# A minibinder for the edge strand and hydrophobic groove of an Aha1 family protein

The binder covered an exposed β-strand and the hydrophobic groove beside it on an Activator of Hsp90 ATPase 1 (Aha1) family protein from Sphingobacteriaceae. All structures and changes in binding described here were computed, and none was confirmed by measurement.

Target sequence: MKNQICVTAQMLIRKPVEQVFQAFIDPAITVHFWFTKSSGKLETGKTIIWEWEMYAVKSTVKVKDIITNEKITVRWGPPETLVEFNFKSLSIDRTYVTIYQKDFQQSGD

Starting binder, 63 residues: MEITMPRPPGENAELAALMAALDRAREMAERGVVDVELTFRAVSEDSPDPEDVFDVRVTIRRQ

Computed backbone of the complex, before any changes:
């Protein structure tokens, strides 16, 4: 039986959920805090390329599902993993963000 | 376990800290670190405001 690793990062963000959610959808915002270049906005069914130019790294992101202000699900690789961004509105200016990453490839699955 | 990090500058400091913590956790997992719970505490070195401290909670678990 293979051991699967799950990585979770979570944080309370002091902003409205709509603002936090859009920060991950729209690369015009995301490049200010995460990757440096993107081929476009996240849209269900699209393949997007994220780049960290300082490391000469490119990643392929296959957008599986988007539930506005609640969840973004992508396959991110290579090697491909499943990543879920979860957004929970706690109040008008408080959003709890939980990011899960799983399905780390350990051998020829 | 708690790890201190400098608070990122700018309007998106919280999100920057979140993604930095995630990226560090992914790196640890790739090196074989598992079954840990971490808190990354972002602090400002040049701000007297103690309210400028925020936490990112990270877990790496074997499933």
């Amino acid at each position: 039986m293979k051991n699967q690793i799950c990585v979770t990062a979570q944080m309370l963000i002091r902003k409205p959920v709509e603002q936090v959610f859009q920060a991950f959808i729209d690369p015009a915002i995301t490049v200010h805090f995460w990757f440096t270049k993107s081929s476009g906005k996240l849209e269900t069914g699209k393949t997007i390329i994220w780049e960290w130019e300082m490391y000469a790294v490119k990643s392929t992101v296959k957008v599986k599902d988007i539930i506005t202000n609640e969840k973004i699900t992508v396959r991110w690789g290579p090697p491909e993993t499943l990543v879920e961004f979860n957004f929970k509105s706690l109040s008008i200016d408080r959003t709890y963000v939980t990011i899960y990453q799983k399905d780390f490839q350990q051998s020829g699955d | 376990m708690e790890i201190t990090m400098p608070r990122p500058p700018g309007e998106n400091a919280e999100l920057a800290a979140l993604m930095a913590a995630l990226d560090r956790a992914r790196e640890m997992a790739e090196r074989g670190v598992v079954d840990v719970e971490l808190t990354f505490r972002a602090v400002s070195e040049d701000s007297p405001d103690p309210e400028d401290v925020f936490d990112v909670r990270v877990t790496i678990r074997r499933q």

The binder's first helix lay in the groove, with L15, L18, M19 and L22 facing target A9, M11, I13, F24, F33, W34, V97 and I99. Its third strand and tail paired with the target's edge, backbone to backbone, at target Q4, C6, T8 and Q10. Each variant was made from, and compared with, the best design up to that point, called the parent sequence. All replacements were on the binder.

## The helix in the groove

In silico, the affinity of E14W+L22M declined relative to the parent sequence. Binder E14 had rested against target M11, I13 and R14 and hydrogen-bonded to the R14 backbone; tryptophan met only I13 and K15. Methionine at 22 added target V7 and Q101 to leucine's contacts, but binder E11 lost its backbone hydrogen bond to target K15, and binder L18 left target Q10. The lost hydrogen bonds may have contributed, though neither replacement was tested alone.

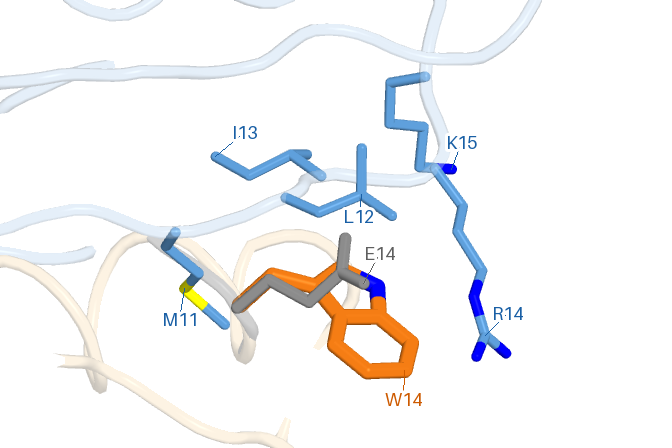
E14W beside target M11, I13, R14 and K15, with the old side chain gray, the new one orange and target residues blue. In every panel, a dashed line is a polar contact in that particular model; the text goes by what most predictions agree on, which may be fewer bonds.

E11Q+L18F+R62E left predicted binding flat, and the parent sequence was retained. Phenylalanine at 18 met the same target residues as leucine (A9, Q10, M11, V97 and I99), suggesting room for a larger hydrophobic group. Binder position 11 lost its hydrogen bond to target K15, which formed a salt bridge with binder E14 instead, and position 62 came away from target N3.

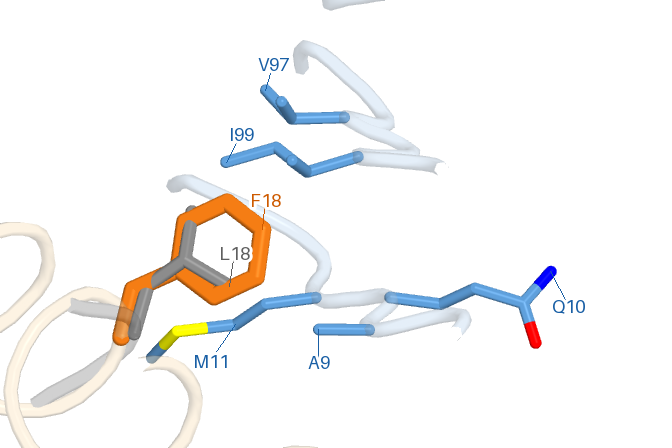
L18F among target A9, Q10, M11, V97 and I99.

For A20L+R26S+R57F, predicted binding was higher, and this variant became the parent sequence. Serine at 26 kept arginine's hydrogen bond to target Q101 but gave up its packing against W76 and Q101. Binder position 57 kept its backbone pairing with target Q10, and position 20 had no lasting target contact before or after. These contacts did not explain the gain.

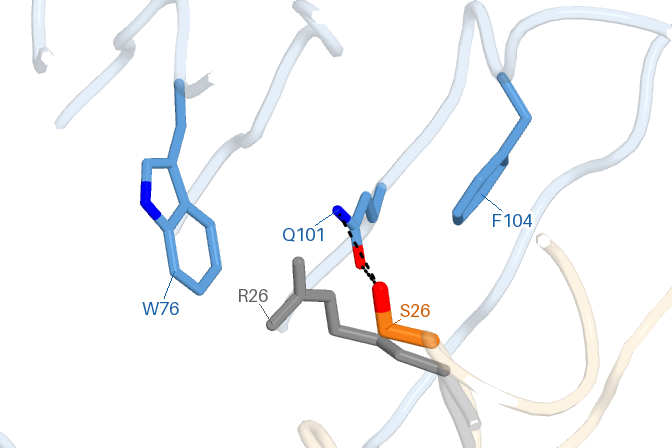
R26S near target W76, Q101 and F104.

The computed verdict on L18V+E30M+I60H was greatly reduced binding. Binder L18 had spanned target A9, Q10, M11, V97 and I99, whereas the shorter valine reached only M11. Methionine at 30 added target P79 to an existing contact with F104, and histidine at 60 stayed against target V7. An underfilled groove was a plausible cause, as was a polar ring in isoleucine's hydrophobic place.

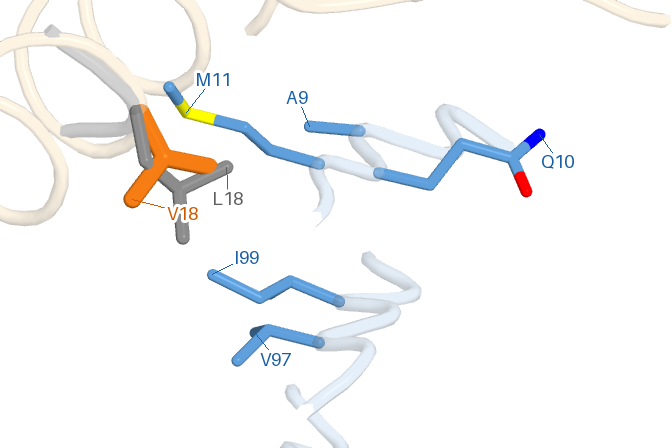
L18V among target A9, Q10, M11, V97 and I99.

## The helix ends, by target F33 and F104

The modelled affinity of N12L+E30R was on par with that of the parent sequence, which stayed in place. Leucine lay against target F33 as asparagine had, and arginine against target F104 as glutamate had. Neither a more hydrophobic residue at 12 nor a reversed charge at 30 found a new partner.

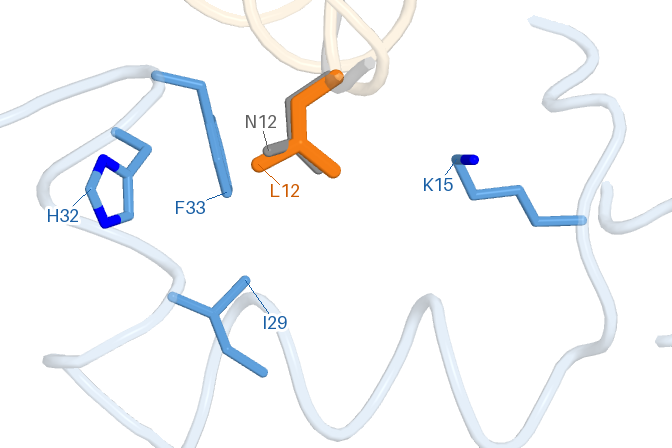
N12L near target K15, I29, H32 and F33.

With A16G+E30R on the binder, predicted binding was flat, and the pair was not kept. Without alanine's methyl group, position 16 only grazed target F33, while arginine at 30 again preserved the contact with target F104. The methyl contact appeared to count for little, unless the two replacements offset each other.

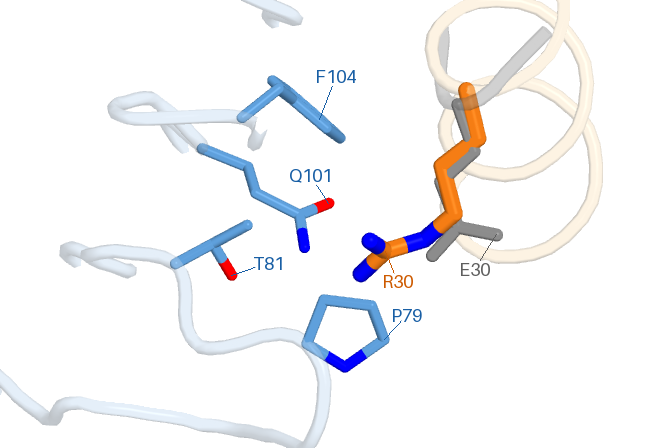
E30R near target P79, T81, Q101 and F104.

For A16G+D49R, computed binding held steady, leaving the parent sequence unchanged. Glycine again loosened the contact with target F33, and binder loop position 49 made no persistent target contact with either charge. This strengthened the inference that binder A16 was dispensable.

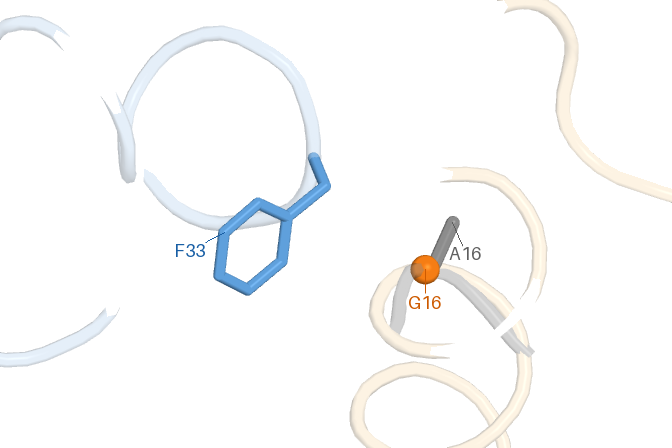
A16G beside target F33.

The prediction for N12W+D55H+V56S was unchanged binding, so it was not carried forward. Tryptophan at 12 reached beyond target F33 to K15, A23 and I29. Serine at 56 largely lost valine's contact with target M11, and position 55 remained peripheral. Binder E11 traded its backbone hydrogen bond to target K15 for a salt bridge, while binder A17 and F57 picked up target M11 and Q10, respectively. Gains and losses may have cancelled.

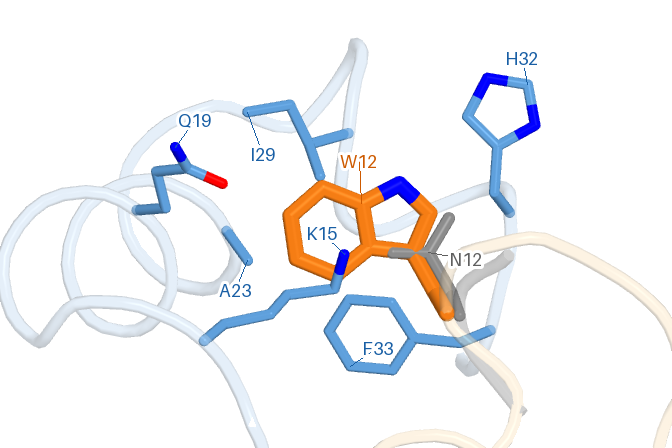
N12W near target K15, A23, I29 and F33.

## The groove's margins, by target M11, W34 and I5

In silico, R31E+F54A+F57L had lower affinity than the parent sequence. Binder F54 had leaned on target M11, which alanine scarcely reached. Leucine at 57 kept the backbone bond to target Q10 and also packed against it, while position 31 stayed out of the interface. Lost hydrophobic cover over M11 was the most visible explanation, but it was not isolated.

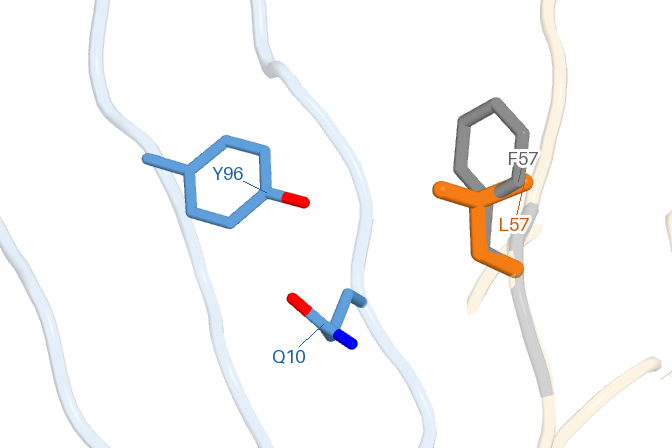
F57L near target Q10 and Y96.

L22A+D23E+A29V brought predicted binding down. Binder L22 had sat against target A9 and I99; alanine merely brushed A9. Glutamate at 23 preserved the hydrogen bond to target W34. Valine at 29 added target I5 to its contact with F104, although binder E30 came away from F104. Space left in the groove by the missing leucine may have outweighed the new packing.

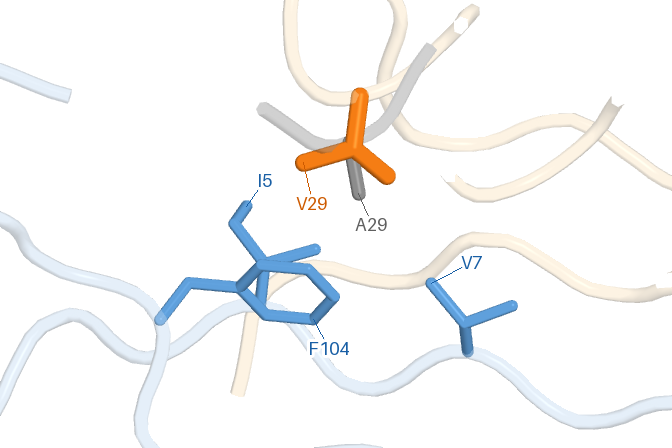
A29V near target I5, V7 and F104.

For D23F+G32F+V34L, modelled binding was lower. Phenylalanine at 23 could not accept the hydrogen bond that aspartate had taken from target W34. Binder V34 had rested on target I5 and G32 had grazed it, but none of the new side chains held a target contact. Binder Q63 also lost its packing against target C6. The added hydrophobic bulk apparently found no surface to cover.

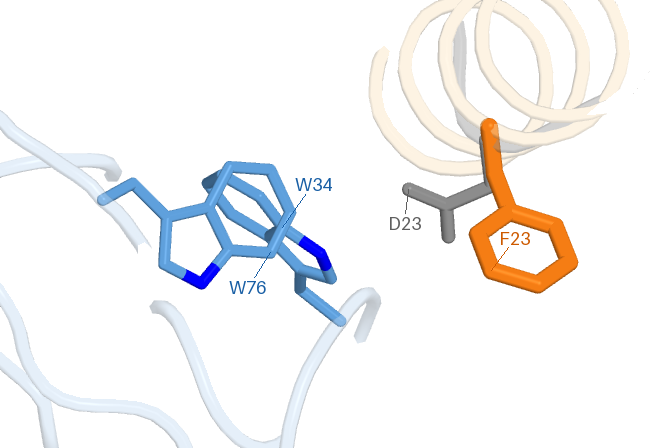
D23F near target W34 and W76.

## The paired strands and their surroundings

The computed verdict on R61E+R62K was unchanged binding, and the parent sequence stood. Binder position 61 still paired with the backbone of target C6, and lysine at 62 met target N3 as arginine had. Strand pairing uses main-chain atoms, which probably explained why the charge reversal at 61 was tolerated.

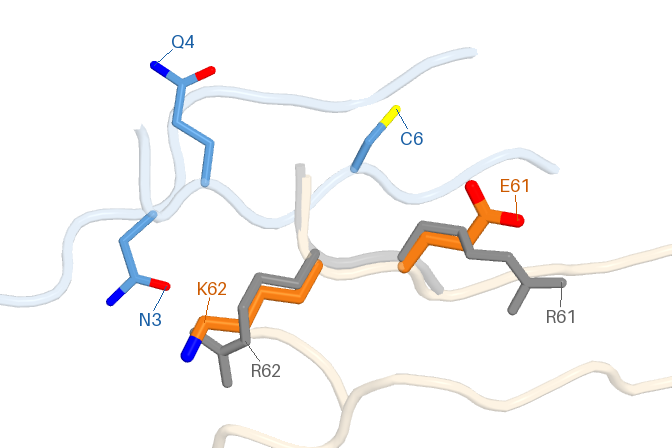
R61E and R62K alongside target N3, Q4 and C6.

In silico, F54M+Q63E roughly matched the affinity of the parent sequence and did not replace it. Methionine, flexible and hydrophobic, took over phenylalanine's contact with target M11. Glutamate, close to glutamine in shape, kept both the backbone bond to target Q4 and the packing against target C6.

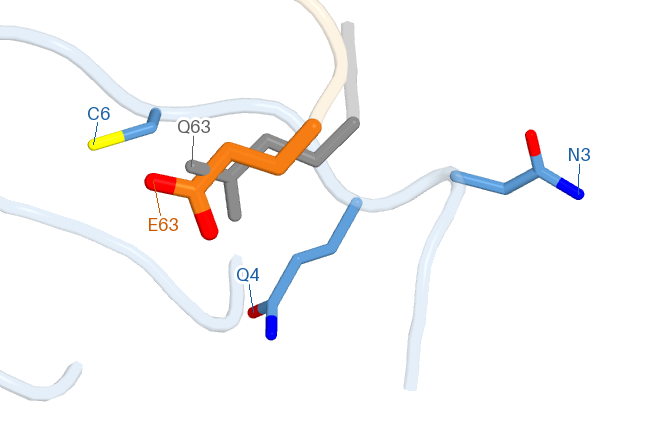
Q63E alongside target N3, Q4 and C6.

L18I+I60L left predicted binding flat and was not adopted. Unlike valine, isoleucine at 18 retained all of leucine's partners in the groove. Leucine at 60 stayed on target V7, although binder R62 lost target N3. Both positions seemed to accept different branching when size and hydrophobicity were conserved.

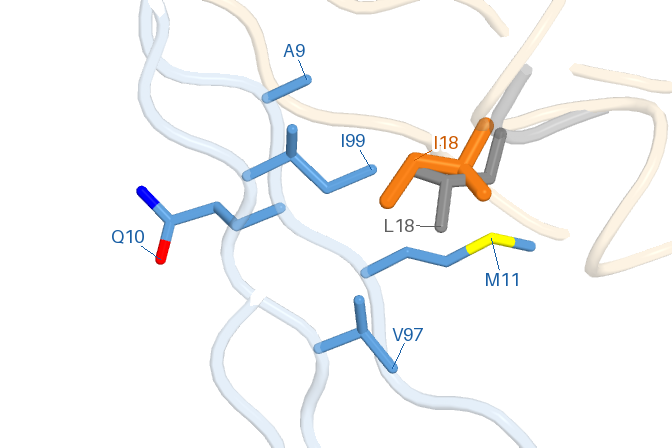
L18I among target A9, Q10, M11, V97 and I99.

For S26R+I60V, computed binding was steady, so the parent sequence remained. The restored arginine kept the hydrogen bond to target Q101 and packed against W76, Q101 and F104, while valine still met target V7. Binder E14 gained a salt bridge to target K15, binder V53 a backbone hydrogen bond to target R14, and binder F57 packing against target Q10, but binder D23 lost its bond to target W34. The result cast doubt on serine as the source of the A20L+R26S+R57F gain.

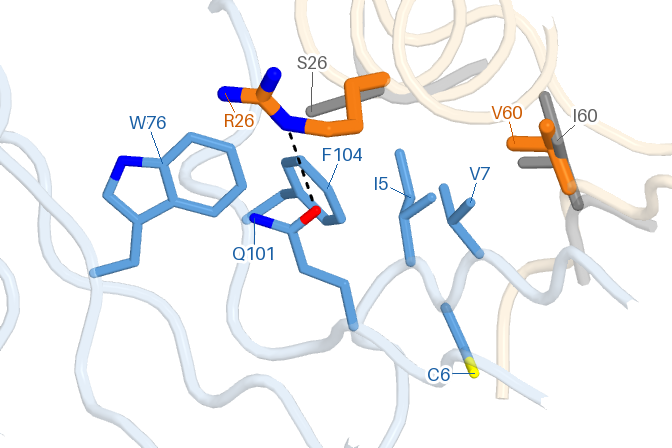
S26R and I60V with target I5, V7, W76, Q101 and F104.

The prediction for E30R+F54L was improved binding, and this variant became the parent sequence. The partners were unchanged, target F104 for position 30 and target M11 for position 54, so contacts alone did not account for it. E30R had already appeared in neutral variants, hinting that leucine suited M11 better than phenylalanine did, but the gain could have required both replacements.

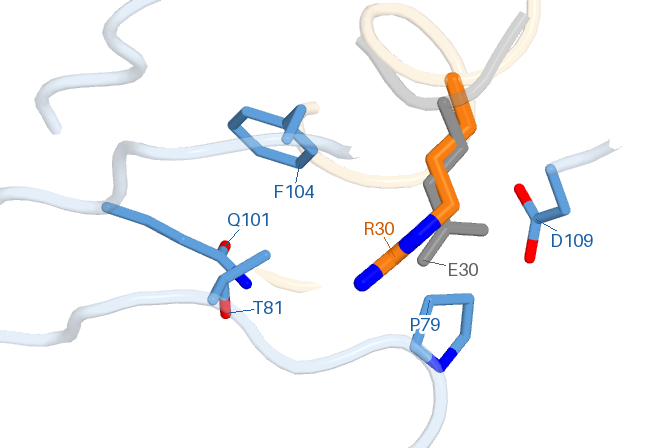
E30R near target P79, T81, Q101, F104 and D109.

The modelled affinity of E37T+S47D was on par with that of the new parent sequence, which was kept. Neither position 37, in the binder's second strand, nor loop position 47 made a lasting target contact before or after. Binder L18 lost its contact with target Q10 at no evident cost.

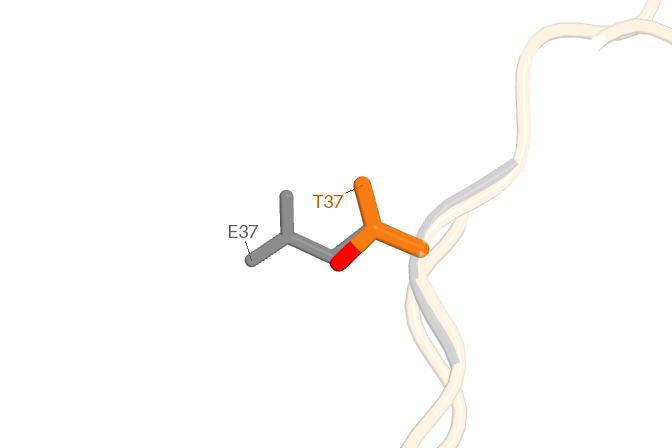
E37T on the binder, with no target residue close enough to be drawn.

## The interface as a whole

The best design carried A20L+R26S+E30R+F54L+R57F. It was predicted to bind better than the starting binder, and its interface was modelled with confidence.

Final sequence: MEITMPRPPGENAELAALMLALDRASEMARRGVVDVELTFRAVSEDSPDPEDVLDVFVTIRRQ

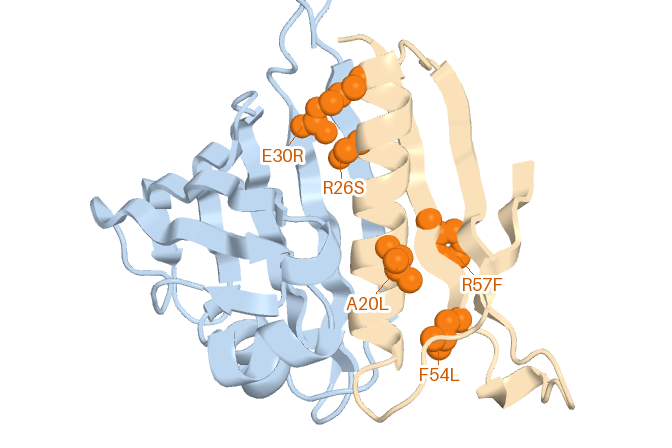
The final complex, with the target pale blue, the binder pale orange and side chains that differ from the start as orange spheres.

The predictions favored a hydrophobic helix face filling the groove, beside a strand paired with the target's edge. Because replacements always came in groups, the preferences of single positions were inferred. Binder position 18 accepted leucine, isoleucine or phenylalanine, all of which reached target V97 and I99. Leucine was favored at 22, where both alanine and methionine appeared in poorer variants. Binder L15 and M19 covered target F24 and F33 but were never varied. Around this core, the better designs kept E14 bonded to the backbone of target R14, an acid at 23 near target W34, and serine or arginine at 26 bonded to target Q101.

Along the binder's strand, the predictions favored a substantial hydrophobic side chain at 54 against target M11, with leucine in the best design, and isoleucine, leucine or valine at 60 against target V7. Binder positions 57, 59, 61 and 63 supplied the backbone pairing, and 61 to 63 tolerated changes of charge. The models argued against shrinking 18, 22 or 54 until they lost their packing, against histidine at 60, and against trading the hydrogen-bonding acids at 14 and 23 for aromatic bulk.